The target was the TfoX N-terminal domain-containing protein.

Target sequence: MKPNLKNKYLEKIQGIVFDARPRLSSSSHQLEFKNCFGAVAGYLDNQIFITCGKFGLALRLPPKSLDKLFEQRGVKTLKYFKNGHIKKEYAVIPKYLLEDKIGFKKLIDKSILFAKK

Starting nanobody sequence: QVQLVESGGGLVQAGGSLRLACIASGRTSSLEGMAWFRQAPGKEREFVAAILFVIGRAYYGESVKGRFTISRDNAKNTVYLQMNRLKPEDTAVYFCAAASRATLNIAREEVYDFWGQGTQVTVSS

Computed backbone of the complex, before any changes:
């Protein structure tokens, strides 16, 4: 079965989380992926920690992590729509940071920890 | 609305191999993943292996990692469990399970909506 357009974002986000944290497969925390404003969002115990859509891939992160991350090139605020409101607590992660496997794994860990609160 | 039928169980000597199959029928297009669980007499049901359909990735329980392989055929209605270097401790009823939810909790029983009746695997010493 080939993915449809909805499954494109699901394939990307599910794969990225699985590759970064395969042990979430056995986690007692409930992990689900659902549609969210034309995107797919990942929920940990009903709290969003990651989302993927036309904007790319975004993580929900605590303020200290966001402040540090916005100092890096290509990190952008999240808007689901061009003329929409900025979604606070999120950063859109540029491709070169997604490709930094060790660094990105640490960012996902911070996002997951933030969602648990 | 999804039925799962396991096959391939039986008696095998330690060190041998078996291949289990699980055939899904009904509304199979809604399935997001399939898994194998096992239960030995007097023990709790244990996760063995799972495969996620969208990303094609597999996850294994620690006791079977490196010995068992889960795979999905081209028709995508059948999932297999290749069991190599079998040990007496692998003796159990093996259950096929399937999930219609997009999740990563594939080692947890609670995410699986559909279950087969199981097939017995017995490994003699």
């Amino acid at each position: 079965m080939k993915p449809n357009l909805k499954n494109k974002y699901l394939e990307k986000i599910q794969g990225i989380v699985f590759d970064a944290r395969p042990r979430l497969s056995s986690s007692s925390h409930q992990l689900e992926f659902k549609n969210c404003f034309g995107a797919v969002a990942g929920y940990l115990d009903n709290q969003i920690f990651i989302t993927c859509g036309k904007f790319g891939l975004a993580l929900r992160l605590p303020p200290k992590s966001l402040d540090k991350l916005f100092e890096q090139r290509g990190v952008k605020t999240l808007k689901y729509f061009k003329n929409g409101h900025i979604k606070k607590e999120y950063a859109v992660i540029p491709k070169y940071l997604l490709e930094d496997k060790i660094g990105f794994k640490k960012l996902i860990d911070k996002s997951i920890l933030f969602a648990k609160k | 609305q999804v039925q799962l039928v396991e096959s391939g169980g039986g008696l095998v000597q330690a060190g041998g191999s078996l291949r289990l199959a699980c055939i899904a029928s009904g509304r199979t297009s809604s399935l997001e993943g399939m898994a194998w669980f096992r239960q030995a007499p007097g023990k709790e049901r244990e996760f063995v292996a799972a495969i996620l359909f969208v990303i094609g990735r597999a996850y294994y329980g620690e006791s079977v990692k490196g010995r068992f392989t889960i795979s999905r055929d081209n028709a995508k209605n059948t999932v297999y469990l290749q069991m190599n270097r079998l040990k007496p401790e692998d003796t159990a009823v093996y259950f096929c399970a399937a999930a219609s939810r997009a999740t990563l909790n594939i080692a947890r029983e609670e995410v699986y909506d559909f279950w087969g009746q199981g097939t017995q695997v017995t490994v003699s010493s």

Nothing was tested at the bench; all structures and effects on binding were computational predictions.

## Mutant 1: E32Y+N105Q+A107V

Before these replacements, binder E32 in CDR1 only grazed target L10. In CDR3, N105 hydrogen-bonded to the target backbone at L24, S27, H29 and L31, while A107 bonded to the backbone of target S25 and rested on S26. Our calculations indicated that E32Y+N105Q+A107V favored complex formation, and the mutant became the current lead.

Y32 lay against target K2 and L5 and bonded to the backbone of P3. Q105 kept the asparagine's bonds and added packing with target S25, while V107 retained S26 but lost the backbone bond. The larger side chains probably engaged the target's loops more fully, although their contributions were not separated.

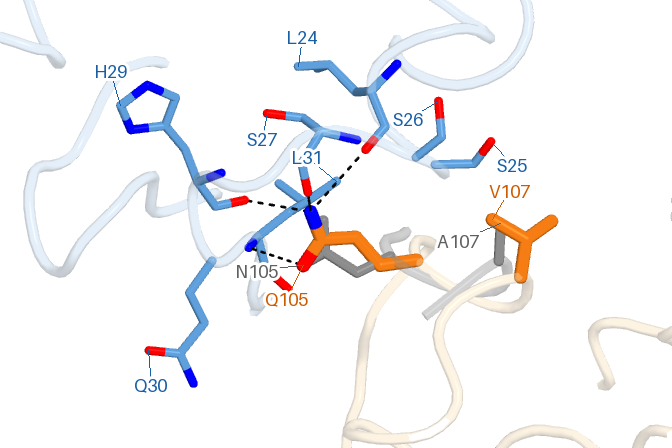
N105Q and A107V beside target L24 to S27 and H29 to L31, with old side chains in gray, new ones in orange and target residues in blue. Here and below, any dashes link polar atoms that lie close in one sampled model; the text goes by what most predictions agree on, which may be fewer bonds.

## Mutant 2: A99T

Binder A99 in CDR3, which had no lasting contact with the target, was changed to threonine. The predicted outcome for binding was an improvement, and A99T was carried forward. T99 made no lasting contact either, so the interface did not explain the gain.

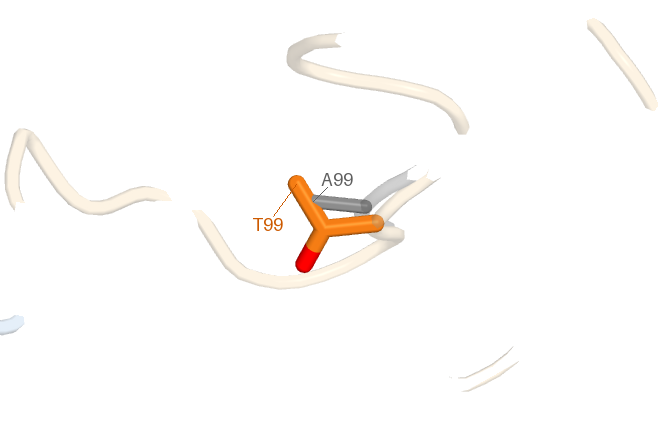
A99T, with no target residue near enough to be shown.

## Mutant 3: Y32D+S100T+T103S

Binder Y32 and S100 held the target's N-terminal loop around K2, and T103 bonded to the backbone of target L31. Y32D+S100T+T103S was predicted to compromise affinity severely and was discarded. No reliable complex emerged. Exchanging the tyrosine ring for a short, charged group may have released the N-terminal loop, but the other replacements could also have contributed.

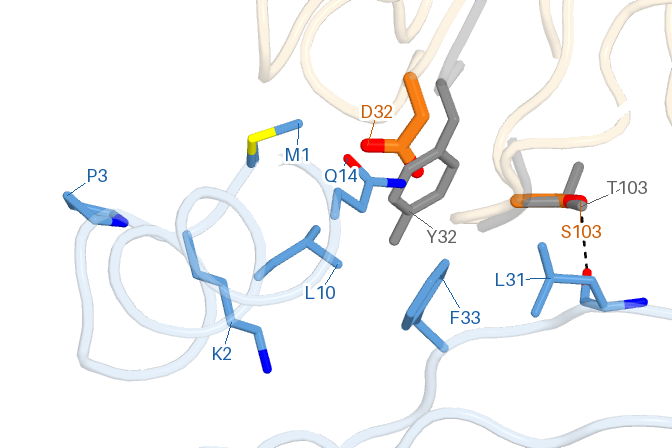
Y32D and T103S with target K2, P3, L10, Q14, L31 and F33.

## Mutant 4: S29T+I55F+R101V

Binder I55 in CDR2 sat against the target helix at E11, Q14, G15 and F18, whereas S29 and R101 merely brushed target L5 and Q30, respectively. Our calculations indicated that S29T+I55F+R101V strongly disfavored complex formation, and the current lead stood. The nanobody could not be placed with confidence. Phenylalanine was possibly too bulky for a site so close to the helix, though it was never tried alone.

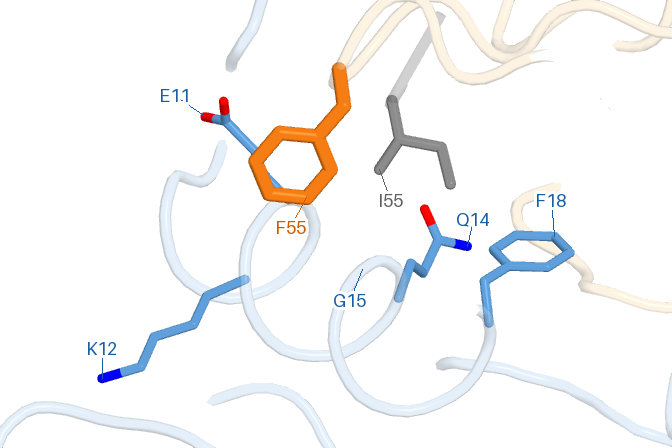
I55F against target E11, K12, Q14, G15 and F18.

## Mutant 5: T103S

Binder T103, hydrogen-bonded to the backbone of target L31, was next changed to serine on its own. The computed outcome was a decline in binding, so threonine stayed. S103 made the same bond, leaving the loss unexplained by contacts. Threonine's branched side chain may have helped hold CDR3 in shape.

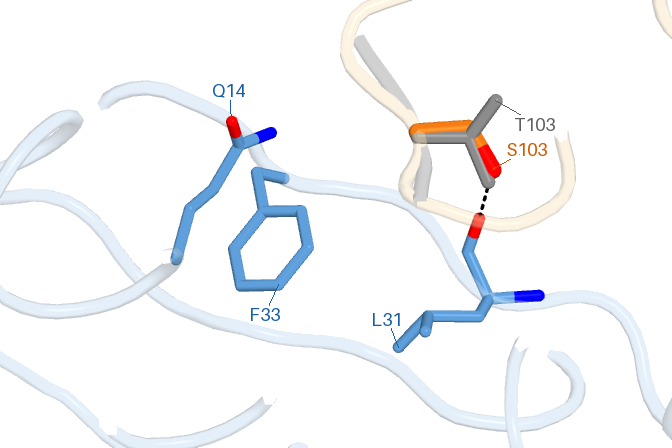
T103S near target Q14, L31 and F33.

## Mutant 6: L52G+A58T+I106F

In CDR2, L52 leaned on target F18 and A58 had no persistent partner; in CDR3, I106 lightly touched target S25. L52G+A58T+I106F boosted the predicted affinity, and this mutant became the current lead.

G52 and T58 made no stable contacts, and F106 remained marginal. Elsewhere, binder A102, T103 and R108 gained contacts with target P3, Q14 and S27, respectively, while Y59 lost target S25. The benefit may therefore have been indirect, with the combination letting CDR3 settle more closely onto the target.

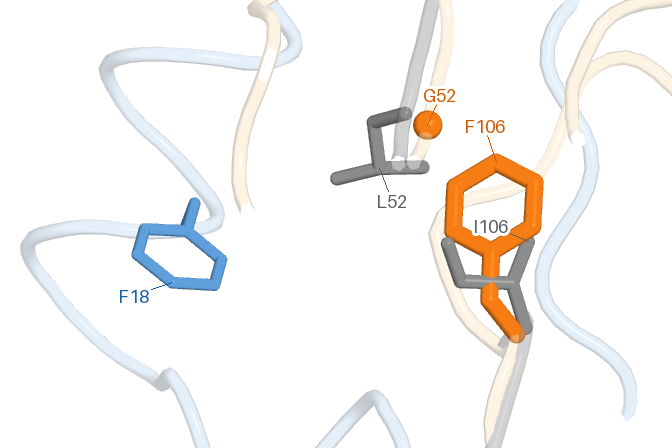
L52G and I106F with target F18.

## Mutant 7: Y32R+Y59R+L104V

Binder L104 occupied a largely hydrophobic patch formed by target Q14, V17, F18, L31 and F33. Binder Y59 also touched F18, and Y32 held the target's N-terminal loop. Our calculations indicated that Y32R+Y59R+L104V greatly disfavored association, and it was rejected. No credible binding mode was found. Valine may have been too short for the patch, and the arginines poor substitutes for aromatic packing.

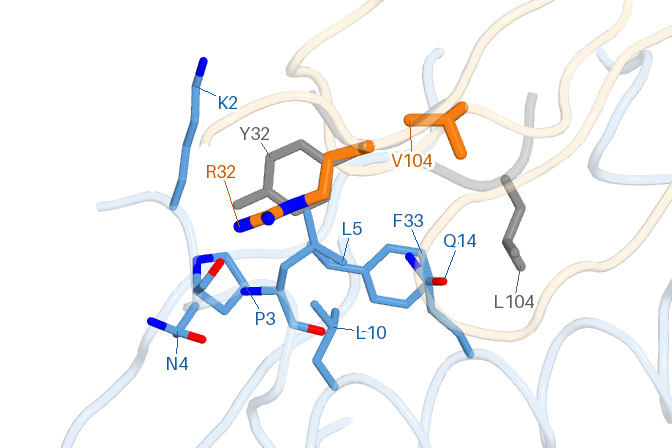
L104V and Y32R laid onto the earlier design's pose, with target K2 to L5, L10, Q14 and F33.

## Mutant 8: R57G+S100P+L104F

Binder R57 rested on target F18 and formed a salt bridge with D19, S100 hydrogen-bonded to target K2, and L104 filled the hydrophobic patch. The predicted outcome of R57G+S100P+L104F was a large decline, and the current lead was retained.

The nanobody shifted, G57 and P100 lost hold of the target, and Y32 slipped from target K2 and P3 toward L10. F104 gave up target Q14 and reached L24 and S25. Lost polar contacts and a larger ring in the patch plausibly acted together.

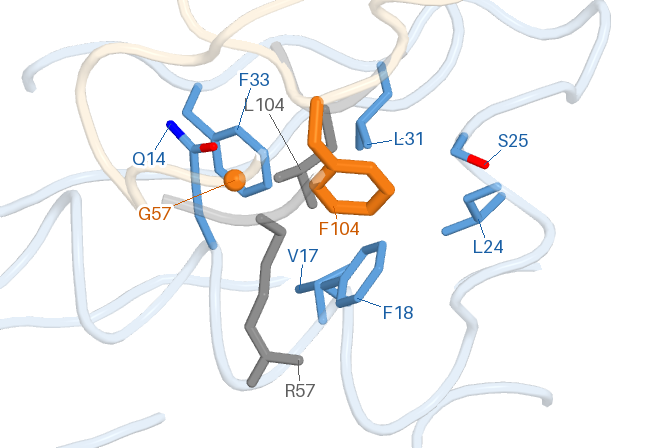
L104F and R57G with target Q14, V17, F18, L24, S25, L31 and F33.

## Mutant 9: R101A

Binder R101 in CDR3 made only glancing contact with target Q30. R101A was predicted to compromise affinity and was not kept. A101 had no regular target partner, and binder Y32 exchanged target K2, P3 and L5 for L10. This suggested that the arginine mattered indirectly, by helping to position the tyrosine.

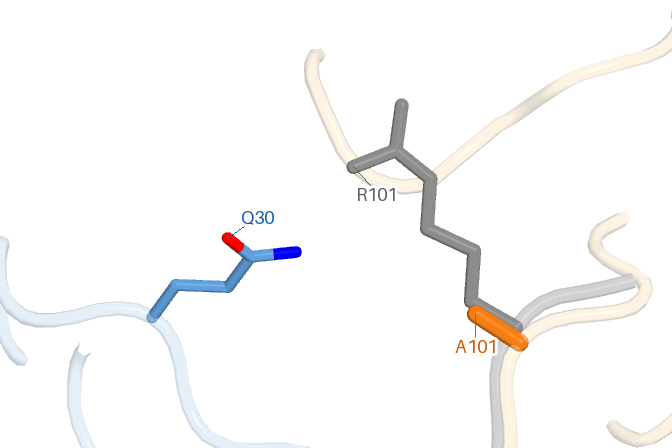
R101A beside target Q30.

## Mutant 10: Y59H+L104F+F106W

Binder Y59 touched target F18, L104 lay in the hydrophobic patch, and F106 skimmed target S25. Our calculations indicated that Y59H+L104F+F106W strongly disfavored complex formation, and it was set aside. The modelled arrangement was too uncertain to assign contacts. Enlarging two nearby CDR3 side chains may have crowded the interface.

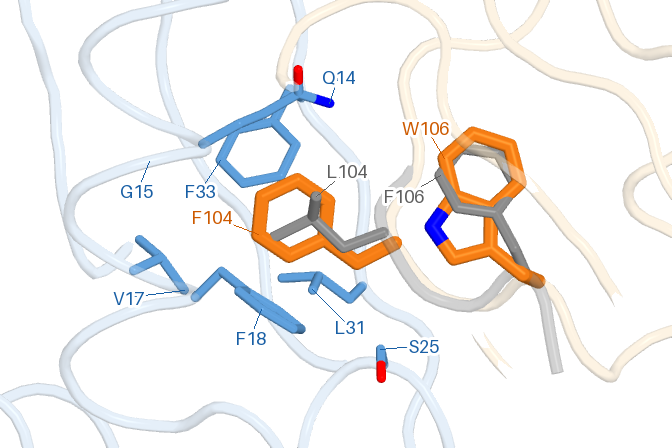
L104F and F106W with target Q14, V17, F18, S25, L31 and F33.

## Mutant 11: Y32H+L104M+R108Q

These replacements altered binder Y32 at the target's N-terminal loop, L104 in the patch, and R108, which ran along target S26 to S28. The outcome for predicted binding was a decline, leaving the current lead unchanged.

M104 preserved leucine's partners, but H32 only grazed target L5 and L10, and binder S100 and A102 lost target K2 and P3. Q108 bonded to the target backbone at S25 and S27 without the arginine's packing. A looser hold on both loops seemed the likeliest cause, though a cost from methionine could not be excluded.

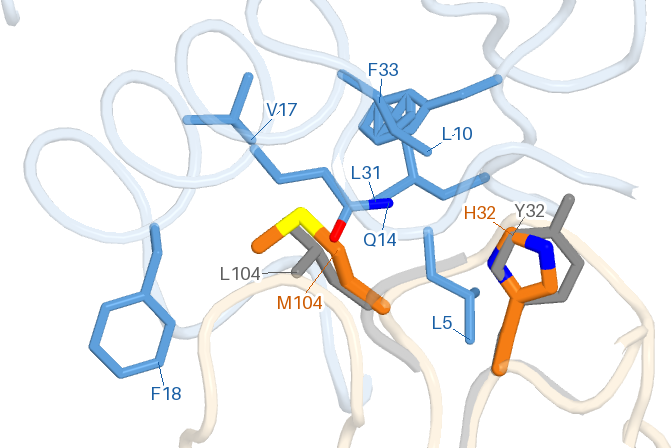
L104M and Y32H with target L5, L10, Q14, V17, F18, L31 and F33.

## Mutant 12: V54K+S100D+L104F

Binder V54 in CDR2 nestled against target L5, L10, E11 and Q14, S100 bonded to target K2, and L104 sat in the patch. V54K+S100D+L104F sharply compromised the computed affinity and was dropped.

D100 formed a salt bridge with target K2, but binder R101 now lay near that like charge, and Y32 lost target K2 and P3. K54 made only faint contacts, and F104 again traded target Q14 for L24 and S25. The new salt bridge apparently could not offset the disturbed packing.

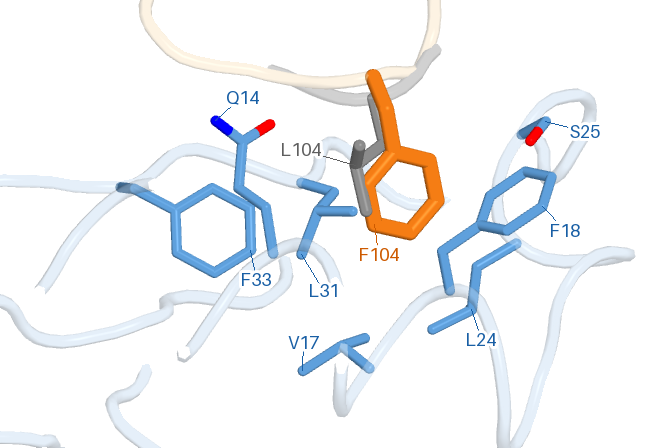
L104F among target Q14, V17, F18, L24, S25, L31 and F33.

## Mutant 13: S100V

Binder S100 hydrogen-bonded to target K2 through both backbone and side chain. Our calculations indicated that S100V was roughly neutral toward complex formation, and serine was retained. V100 kept the backbone bond, although binder Y32 no longer rested on K2. The serine hydroxyl thus appeared dispensable.

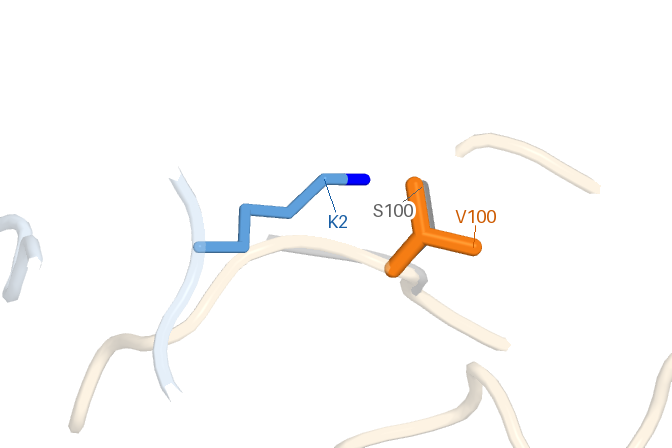
S100V beside target K2.

## Mutant 14: Y32F+A102G+Q105S

Binder Y32 bonded to the backbone of target P3, A102 lay against target P3 and F33, and Q105 bridged the target backbone from L24 to L31. The predicted outcome of Y32F+A102G+Q105S was a steep decline, and none was adopted.

F32, lacking the hydroxyl, lost the P3 bond and lay against target N4, L5, K6 and L10. G102 kept its backbone bond to target F33 but not its packing. S105 reached target H29 and L31 but no longer L24 or S27, and binder L104 lost target F18. Trimming these side chains probably loosened several anchors at once, outweighing a new salt bridge between binder R101 and target E32.

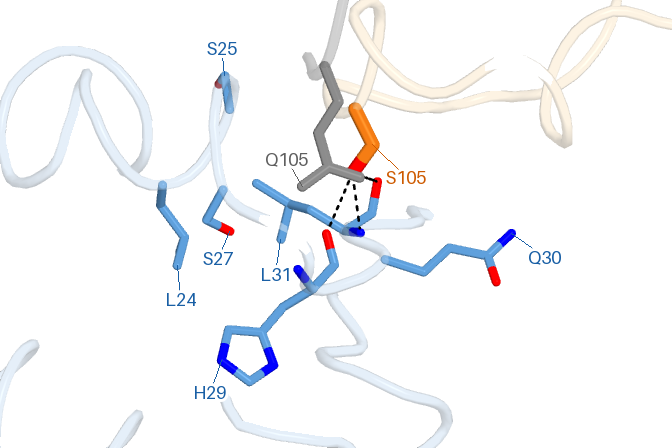
Q105S with target L24, S25, S27, H29, Q30 and L31.

## Mutant 15: A102D+L104R+R108Q

Binder A102 paired with the target strand at F33, L104 filled the adjacent patch, and R108 followed the target's serine-rich loop. A102D+L104R+R108Q was predicted to compromise affinity severely and was rejected. No dependable structure of the complex resulted. Placing charges against nonpolar surface, where they would have to shed water, was a likely cause.

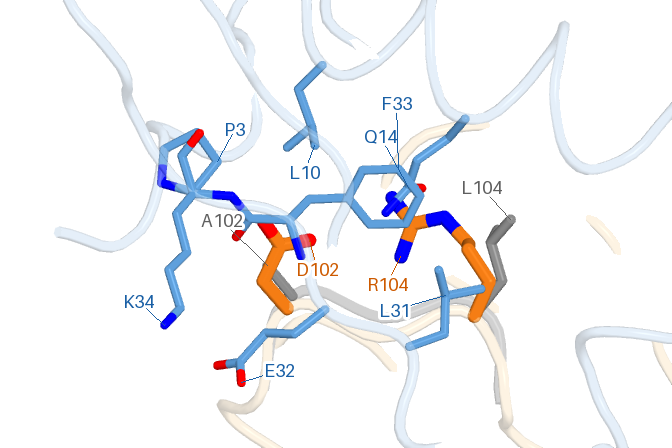
L104R and A102D laid onto the earlier design's pose, with target P3, L10, Q14 and L31 to K34.

## The final design and the target's preferences

The best design was mutant 6, which carried E32Y+L52G+A58T+A99T+N105Q+I106F+A107V. Its interface was modelled with confidence, and it was predicted to bind far better than the starting nanobody.

Final sequence: QVQLVESGGGLVQAGGSLRLACIASGRTSSLYGMAWFRQAPGKEREFVAAIGFVIGRTYYGESVKGRFTISRDNAKNTVYLQMNRLKPEDTAVYFCAATSRATLQFVREEVYDFWGQGTQVTVSS

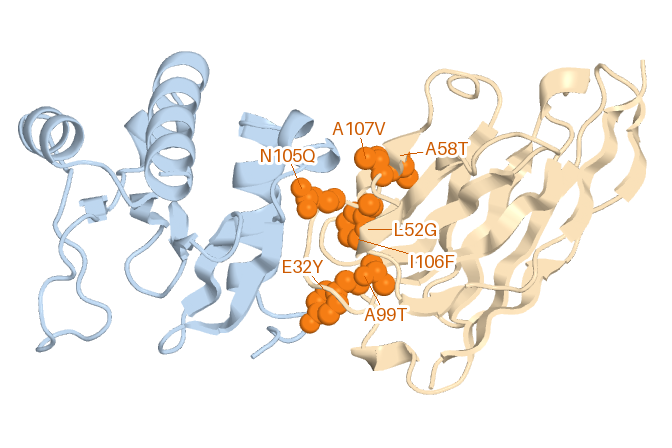
The final complex, with the target in pale blue, the binder in pale orange and side chains that differ from the start as orange spheres.

The predictions favored an interface centred on CDR3, with leucine at 104 in the patch around target F18, L31 and F33, alanine at 102 against the strand, threonine at 103, and a long amide at 105 to reach the target backbone from L24 to L31. Around this core, tyrosine at 32 held the target's N-terminal loop, apparently supported by binder R101. Aliphatic V54 and I55 covered the target helix, R57 paired with target D19, and R108 lined the serine-rich loop. Position 100 tolerated valine, and threonine at 99 helped without steady target contact.

The predictions disfavored T103S and R101A individually. They also disfavored every mutant that replaced binder Y32 or L104, and those that introduced charge at 54 or 102, enlarged 55 or cut 105 back to serine, although these warnings rested on combined replacements. Overall, the modelled target preferred moderately sized nonpolar side chains on its helix and hydrophobic patch, flanked by polar groups long enough to bond to the backbone of its loops.